Side-chain swaps in a minibinder for an archaeal sliding clamp

A methionine in a long loop marks the binding site on the target, an archaeal DNA polymerase sliding clamp, alongside a patch of leucines, valines and prolines. The binder has 64 residues. All structures and binding effects here are computed estimates that would need confirming by experiment.

Target sequence: MKVTFPQAKELKNILPTVVSFLSEGTFKANKDGIFLSSLDPANVAVILLDLYNNMFTEFEVDEEEKFTINLEDLKKILTRAKLKDQLTISTDKEKNKLLIEIKSKARKLFSLPLIESEGNFMELPSLDLPIKVEMDSKAFYDIIESAKVIADEIKLIADPNGPKISFVAEGELKDMKIDLTPQDESVLSMEVPSKASARYSVDYLYKLSKVAIISDTLLFRLDSGKPIWIDYKSTDKFKFGFVLAPRE

Starting binder: PLSPEARREFEEFLRRLKAAGLNPEDREFVRRLRSFADDPDPSDDEFLARLRFFADLFEPILNR

Here is the predicted structure of the unmutated complex.
Amino acid sequence: MKVTFPQAKELKNILPTVVSFLSEGTFKANKDGIFLSSLDPANVAVILLDLYNNMFTEFEVDEEEKFTINLEDLKKILTRAKLKDQLTISTDKEKNKLLIEIKSKARKLFSLPLIESEGNFMELPSLDLPIKVEMDSKAFYDIIESAKVIADEIKLIADPNGPKISFVAEGELKDMKIDLTPQDESVLSMEVPSKASARYSVDYLYKLSKVAIISDTLLFRLDSGKPIWIDYKSTDKFKFGFVLAPRE
Amino acid sequence: PLSPEARREFEEFLRRLKAAGLNPEDREFVRRLRSFADDPDPSDDEFLARLRFFADLFEPILNR
Repeated sequence: MKVTFPQAKELKNILPTVVSFLSEGTFKANKDGIFLSSLDPANVAVILLDLYNNMFTEFEVDEEEKFTINLEDLKKILTRAKLKDQLTISTDKEKNKLLIEIKSKARKLFSLPLIESEGNFMELPSLDLPIKVEMDSKAFYDIIESAKVIADEIKLIADPNGPKISFVAEGELKDMKIDLTPQDESVLSMEVPSKASARYSVDYLYKLSKVAIISDTLLFRLDSGKPIWIDYKSTDKFKFGFVLAPRE
Repeated sequence: PLSPEARREFEEFLRRLKAAGLNPEDREFVRRLRSFADDPDPSDDEFLARLRFFADLFEPILNR
């Protein structure tokens, strides 16, 4: 495959968060785009990255292919790109390498090895999670940052009477409760057709919430005792998603 | 080692995946679950929580 990002900005802004969860990335390239859908090392989260074909100014993918690379190495290479630099990324299966071309005033060409791996790519079906909240990403980050001072777990309680979503963290000596309603400026939409509650790792949500730098809003979806699914969208060109297992 | 009950739940999950058209042998998460099950000192509670996570992720095709 061979693809060209018109700017390095999006990949440079997304990659640090992906690296915080994954050391290796298995990408699937096909006619629709480039995709990552990978389980974290602890087997409690799935990291999802969709780079749609319309994100690229050049997009050459003949047949579906998968390739695995060291993400820290990619992150290091991308430190040599300015935000507005053009990136061309291609696979050379004969030489077993990923080629990265950074075009600014000068043309820089880097390579890194493709890792021989069965791959860590999960084909997930759509989940029907009925509790849905679209809200400001920075507001979500602030809630999780507040919870991080209190406890290792955060409980989300959805109440259809309101509607209302409560974020509850309880430590030994300190506690926190933050309520969101449709009247809050940070809330763009709220669908709570039924009562629900679930608990999640604050550490995982905190690492994810830093993605607020690439997207102004997020959509989270949940149900009682089910995984939480969080999507950050920036235009119709890419999506960053995260699915996190509940705590007991 | 895992309890017989936990192993039965794992094997049932694998049968349901196969019945839904997903080959379990080709899935990295299945390899990780087998590795967890073969750990010298596994926790039933941790294993079942991870198994439940995957069952929830694939629920739309397992509950047809």

That methionine, the target's Met122, initially meets binder residues from helices 2 and 3. Each step is compared with the parent, the best design so far. Swaps always refer to the binder.

Step 1 is E28S/F53Q/F58N. In helix 2, Glu28 grazes the target's Gly119 and Asn120. In helix 3, Phe53 rests on target residues 43–45, Pro227 and Ala245, and Phe58 on Met122, Leu124 and Pro125. The variant ranks far lower, with no reliable pose. Placing polar amides against largely nonpolar surfaces is a plausible cause.

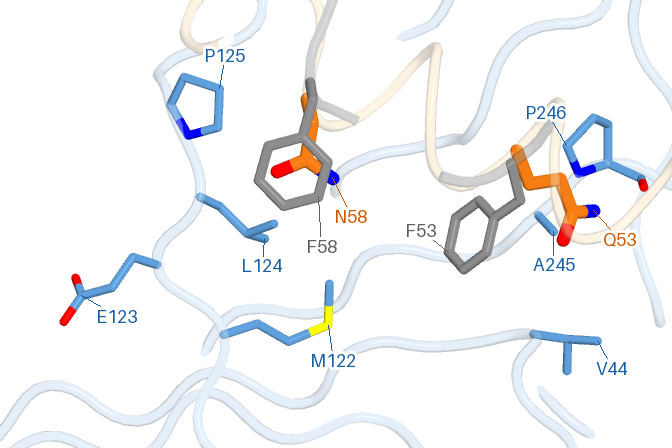
F53Q/F58N laid onto the parent's pose near Val44, Met122 and Pro125, with old side chains gray, new ones orange and target residues blue. In every panel, a dashed line is a polar contact in that particular model; the description keeps to bonds found in a majority of the models.

Step 2, R27K, changes a loop arginine with no stable target contact. Predicted binding is improved, and this becomes the parent. Lys27 makes no lasting contact either, and the binder's Arg32 stops packing against the target's Asn43, so the contacts do not explain the gain.

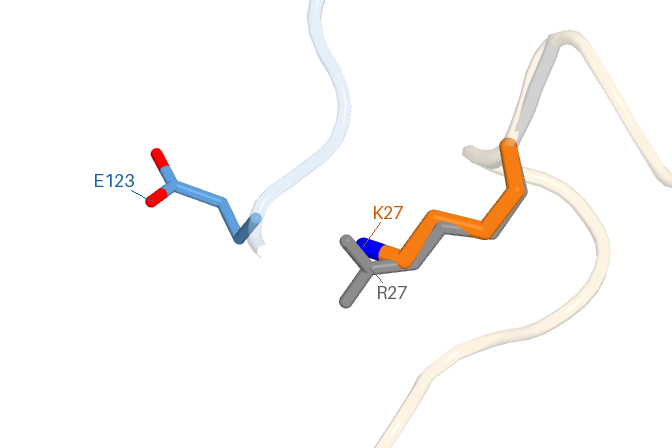
R27K with the target's Glu123.

Step 3 is D56E in helix 3, where Asp56 forms a salt bridge with the target's Lys226 and leans on Pro227. The predicted effect is negative. Glu56 keeps both interactions and adds packing on Lys226, while the binder's Arg32 regains Asn43. The shorter acid may simply fit with less strain.

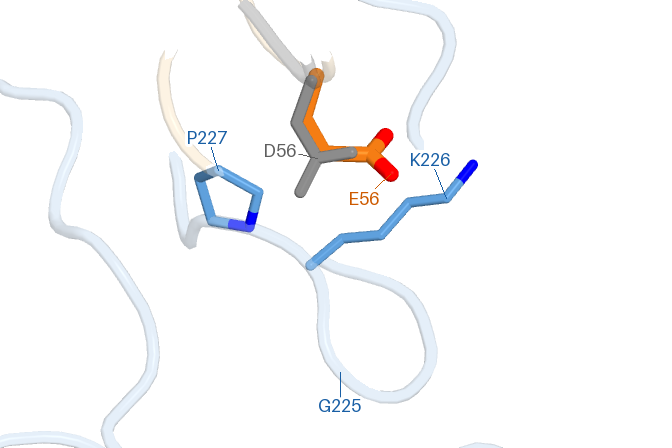
D56E beside the target's Gly225, Lys226 and Pro227.

Step 4 is E28L/F54L/L57I. Glu28 lies at the interface's edge; in helix 3, Phe54 touches the target's Leu39 and Met122, and Leu57 touches Leu124 and Val243. This design ranks lower. Leu28 reaches Asn120 and the binder's Phe53 packs more widely, but Leu54 loses Met122, Ile57 loses Val243, and the binder's Arg32 and Arg50 also shed contacts. Poorer filling of the hydrophobic patch may be responsible.

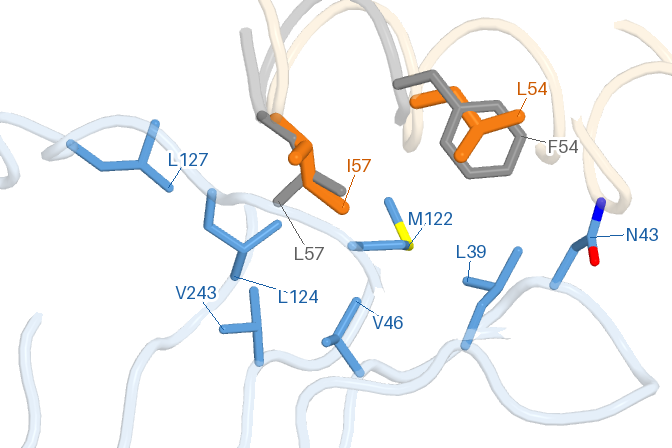
F54L and L57I among the target's Leu39, Met122, Leu124 and Val243.

Step 5 is E28P/F29L/R50M. Next to Glu28, Phe29 lies on the target's Met122, while Arg50 in helix 3 touches Asn43 and hydrogen-bonds to the Ala42 backbone. Predicted binding is essentially unchanged, so the parent stays. Pro28 meets Asn120, Leu29 keeps Met122, and Met50 keeps only Asn43. New backbone hydrogen bonds from the binder's Arg31 and Arg32 may offset losses, including Phe54's contact with Met122.

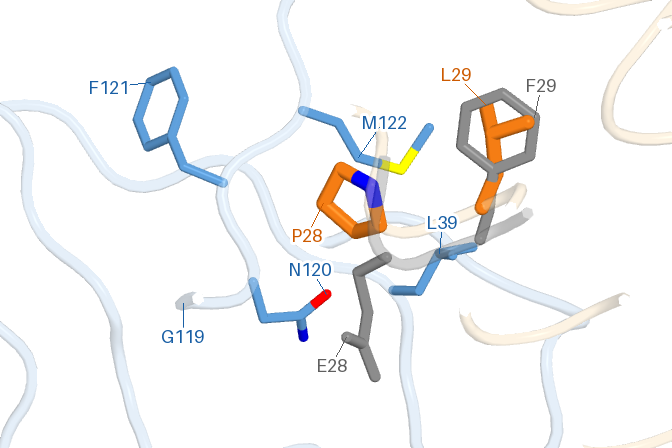
E28P and F29L near the target's Asn120 and Met122.

Step 6, F29W/V30A/R50V, replaces Phe29 on the target's Met122, Arg50 on Ala42 and Asn43, and Val30, which has no consistent contact. The design ranks higher and is carried forward. Trp29 stays on Met122, Val50 stays on Asn43, and Ala30 remains uninvolved. The binder's Phe53 gains contact with Ala45 and Val46, although Arg32 leaves Leu39 and Leu57 leaves Val243. A broader ring on the methionine or better seating of Phe53 could help, but no swap is isolated.

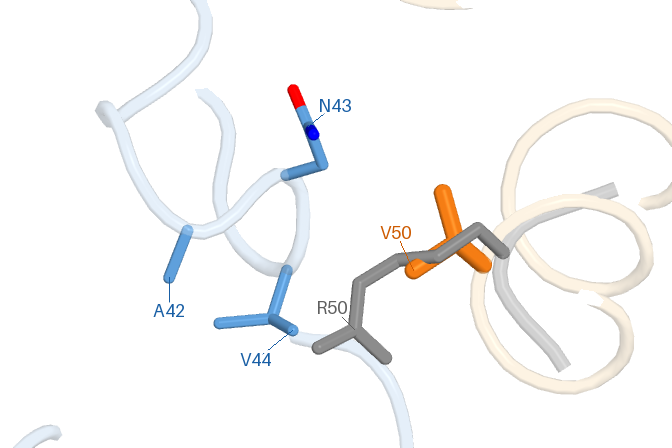
R50V by the target's Ala42, Asn43 and Val44.

Step 7 is F53Y/L57I/P60I, all in helix 3. Phe53 now covers target residues 43–46, Pro227 and Ala245; Leu57 touches Leu124, and Pro60 touches Pro125 and Leu127. The predicted effect is strongly negative, and no dependable pose emerges. The pocket may lack room for tyrosine's hydroxyl, though either isoleucine could also disturb the fit.

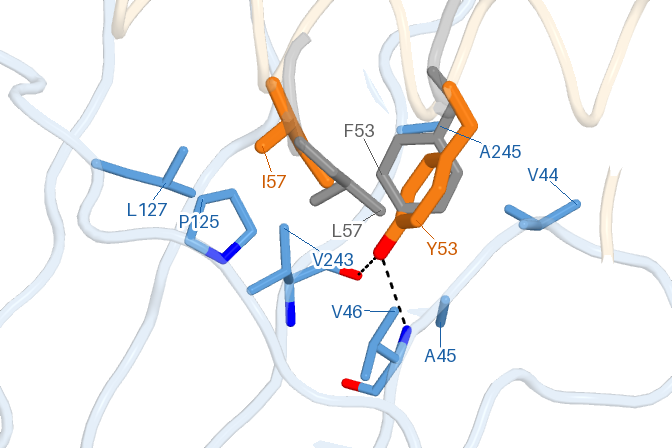
F53Y and L57I near the target's Val44, Val46, Val243 and Ala245.

Step 8 is E28M/R32Y/F53V. Glu28 now lies against the target's Glu118 and Gly119, Arg32 in helix 2 hydrogen-bonds to the Asp40 backbone, and Phe53 occupies its pocket. Predicted binding is sharply reduced, leaving the pose uncertain. Valine probably underfills the pocket, and tyrosine may not replace the arginine's hydrogen bond.

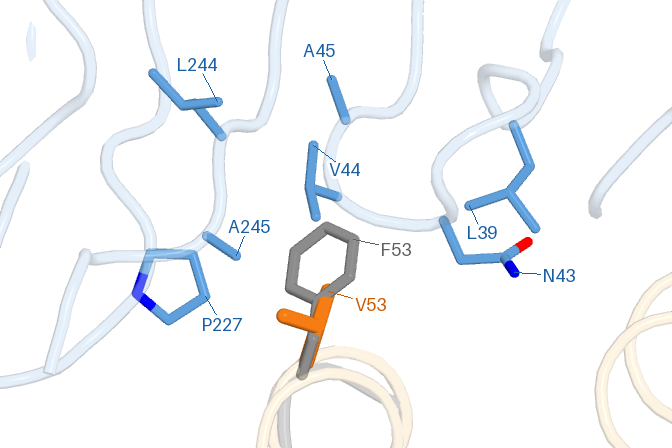
F53V laid onto the parent's pose near the target's Val44, Ala45, Pro227 and Ala245.

Step 9 is L57M/F58Y/E59Q in helix 3. Leu57 contacts the target's Leu124, Phe58 contacts Met122, Leu124 and Pro125, and Glu59 just brushes Lys226. The result ranks lower. Yet Met57 adds Val46 and Val243, and Tyr58 keeps its packing and hydrogen-bonds to the Glu123 backbone. The cost may be electrostatic: Gln59 is neutral and leaves Lys226, while the binder's Glu28 sits close to the like-charged Glu118.

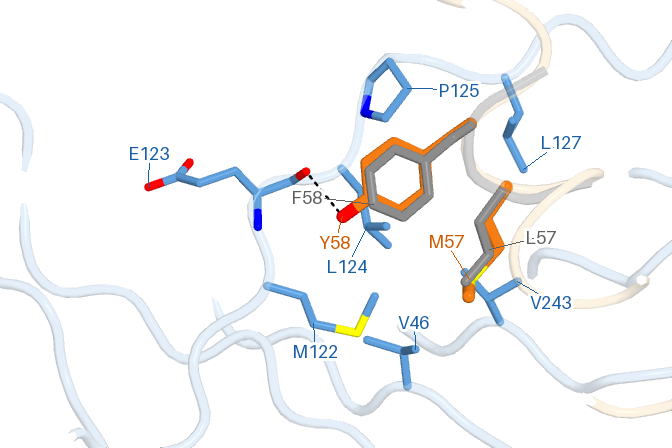
L57M and F58Y with the target's Val46, Glu123, Leu124 and Val243.

Step 10, R52K, changes a helix 3 arginine that has no persistent target contact. The predicted effect is about neutral, and the swap is not kept. Lys52 hydrogen-bonds to the target's Gly225 backbone and the binder's Leu57 regains Val243, apparently to little benefit.

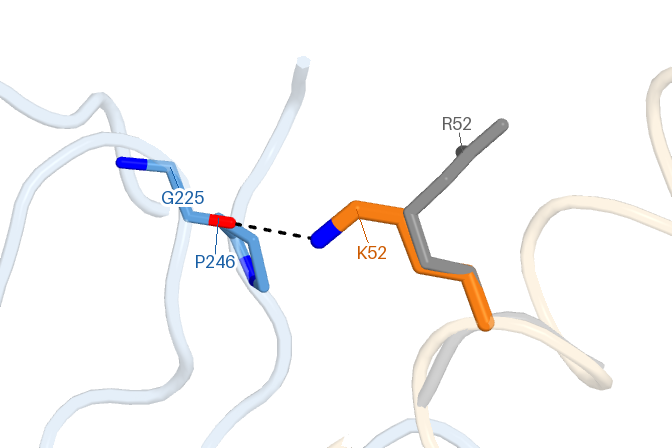
R52K near the target's Gly225 and Pro246.

Step 11 is V50N/D56L/L57M. Val50 sits on the target's Asn43, Asp56 pairs with Lys226 and touches Pro227, and Leu57 meets Leu124. The design ranks much lower and cannot be placed reliably. Leucine cannot form the salt bridge, which may contribute, although Met57 also featured in an earlier decline.

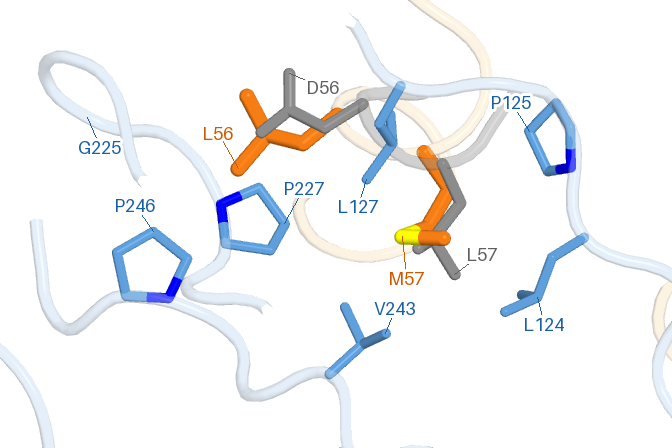
D56L and L57M near the target's Leu124, Pro227 and Val243.

Step 12 is A49H/R52K/F58M in helix 3. Ala49 and Arg52 have no regular target partners, while Phe58 spans Met122, Leu124 and Pro125. Predicted binding is improved, giving a new parent. His49 skims Val44 and target residues 245–247, Lys52 bonds to the Gly225 backbone, and Met58 touches only Pro125. The binder's Leu57 gains Met122 and Arg32 regains Leu39. Since R52K alone changed little, the gain probably involves His49 or repacking around the flexible Met58.

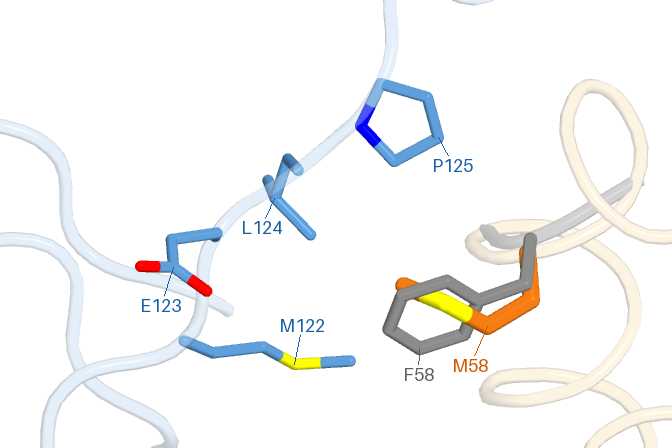
F58M beside the target's Met122, Leu124 and Pro125.

Step 13 is E28V/R32K/L57F. Glu28 touches the target's Glu118; Arg32 lies on Leu39 and hydrogen-bonds to Asn43 and the Asp40 backbone; Leu57 nestles among Met122, Leu124 and Val243. The predicted effect is heavily negative, with no trustworthy pose. Lysine lacks arginine's spread of hydrogen-bond donors, and phenylalanine may fit leucine's space poorly.

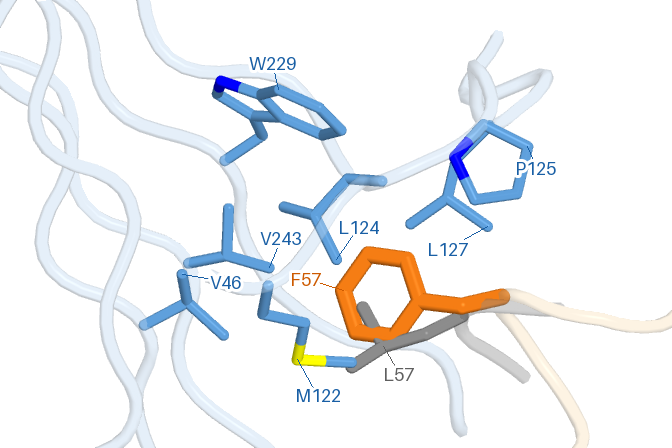
L57F among the target's Met122, Leu124 and Val243.

Step 14 is F36L/D41E/I61V. Phe36 in helix 2 grazes the target's Asn43, Asp41 in a loop has no fixed partner, and Ile61 in helix 3 rests on Pro125. The design ranks about level, and the parent is retained. All three positions keep their roles, consistent with conservative changes, and the binder's His49 adds a hydrogen bond to the Pro246 backbone.

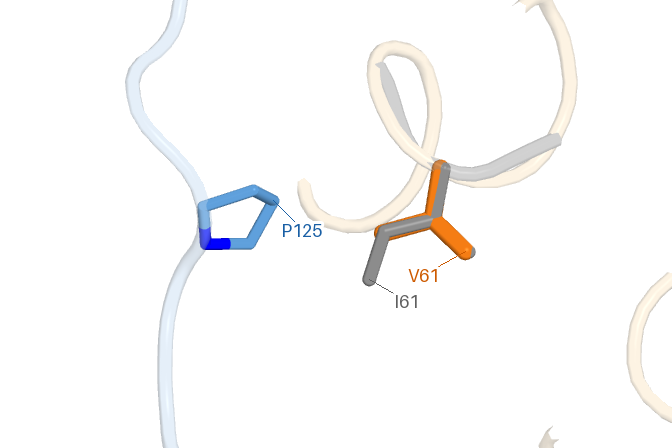
I61V with the target's Pro125.

Step 15 is I61V alone, shortening the isoleucine on the target's Pro125. Predicted binding is greatly reduced, and no convincing pose is found. The other swaps in step 14 may have compensated, or the prediction may be fragile here; the contacts do not settle it.

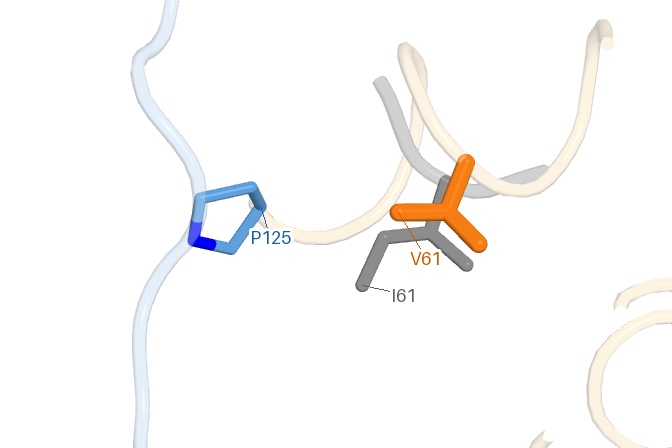
I61V laid onto the parent's pose beside the target's Pro125.

The best design comes from step 12 and carries R27K/F29W/V30A/A49H/R50V/R52K/F58M. It ranks far higher than the start, with a confidently predicted interface.

Final binder: PLSPEARREFEEFLRRLKAAGLNPEDKEWARRLRSFADDPDPSDDEFLHVLKFFADLMEPILNR

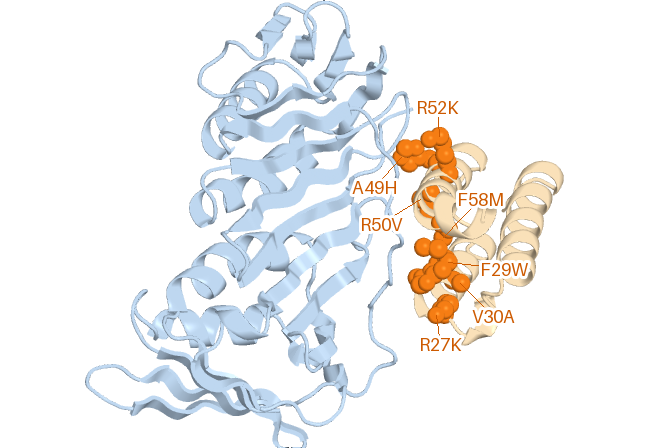
The final complex, with the target pale blue, the binder pale orange and side chains that differ from the start as orange spheres.

For this target, the predictions favor a hydrophobic helix face with polar anchors at its edges. Binder Phe53 fills the pocket between target residues 43–46, Pro227, Val243 and Ala245, and Leu57 bridges Met122, Leu124 and Val243. Every design replacing either ranks lower, though always with other swaps present. The binder's Trp29 and Phe54 cover Met122, while Met58, Pro60 and Ile61 gather around Pro125. Position 58 need not be aromatic, and position 50 accepts a nonpolar side chain against Asn43.

At the edges, the predictions favor binder Arg32 for hydrogen bonds to the target's Asp40 backbone and Asn43, and acids facing Lys226, with aspartate preferred to glutamate at 56 and glutamate retained at 59. The binder's Arg31 pairs with Glu118, and Lys52 reaches the Gly225 backbone. They argue against polar or reshaped side chains at 53, replacing Leu57, removing the charge at 56, shortening Ile61 on its own, and assuming that extra contacts mean a better design.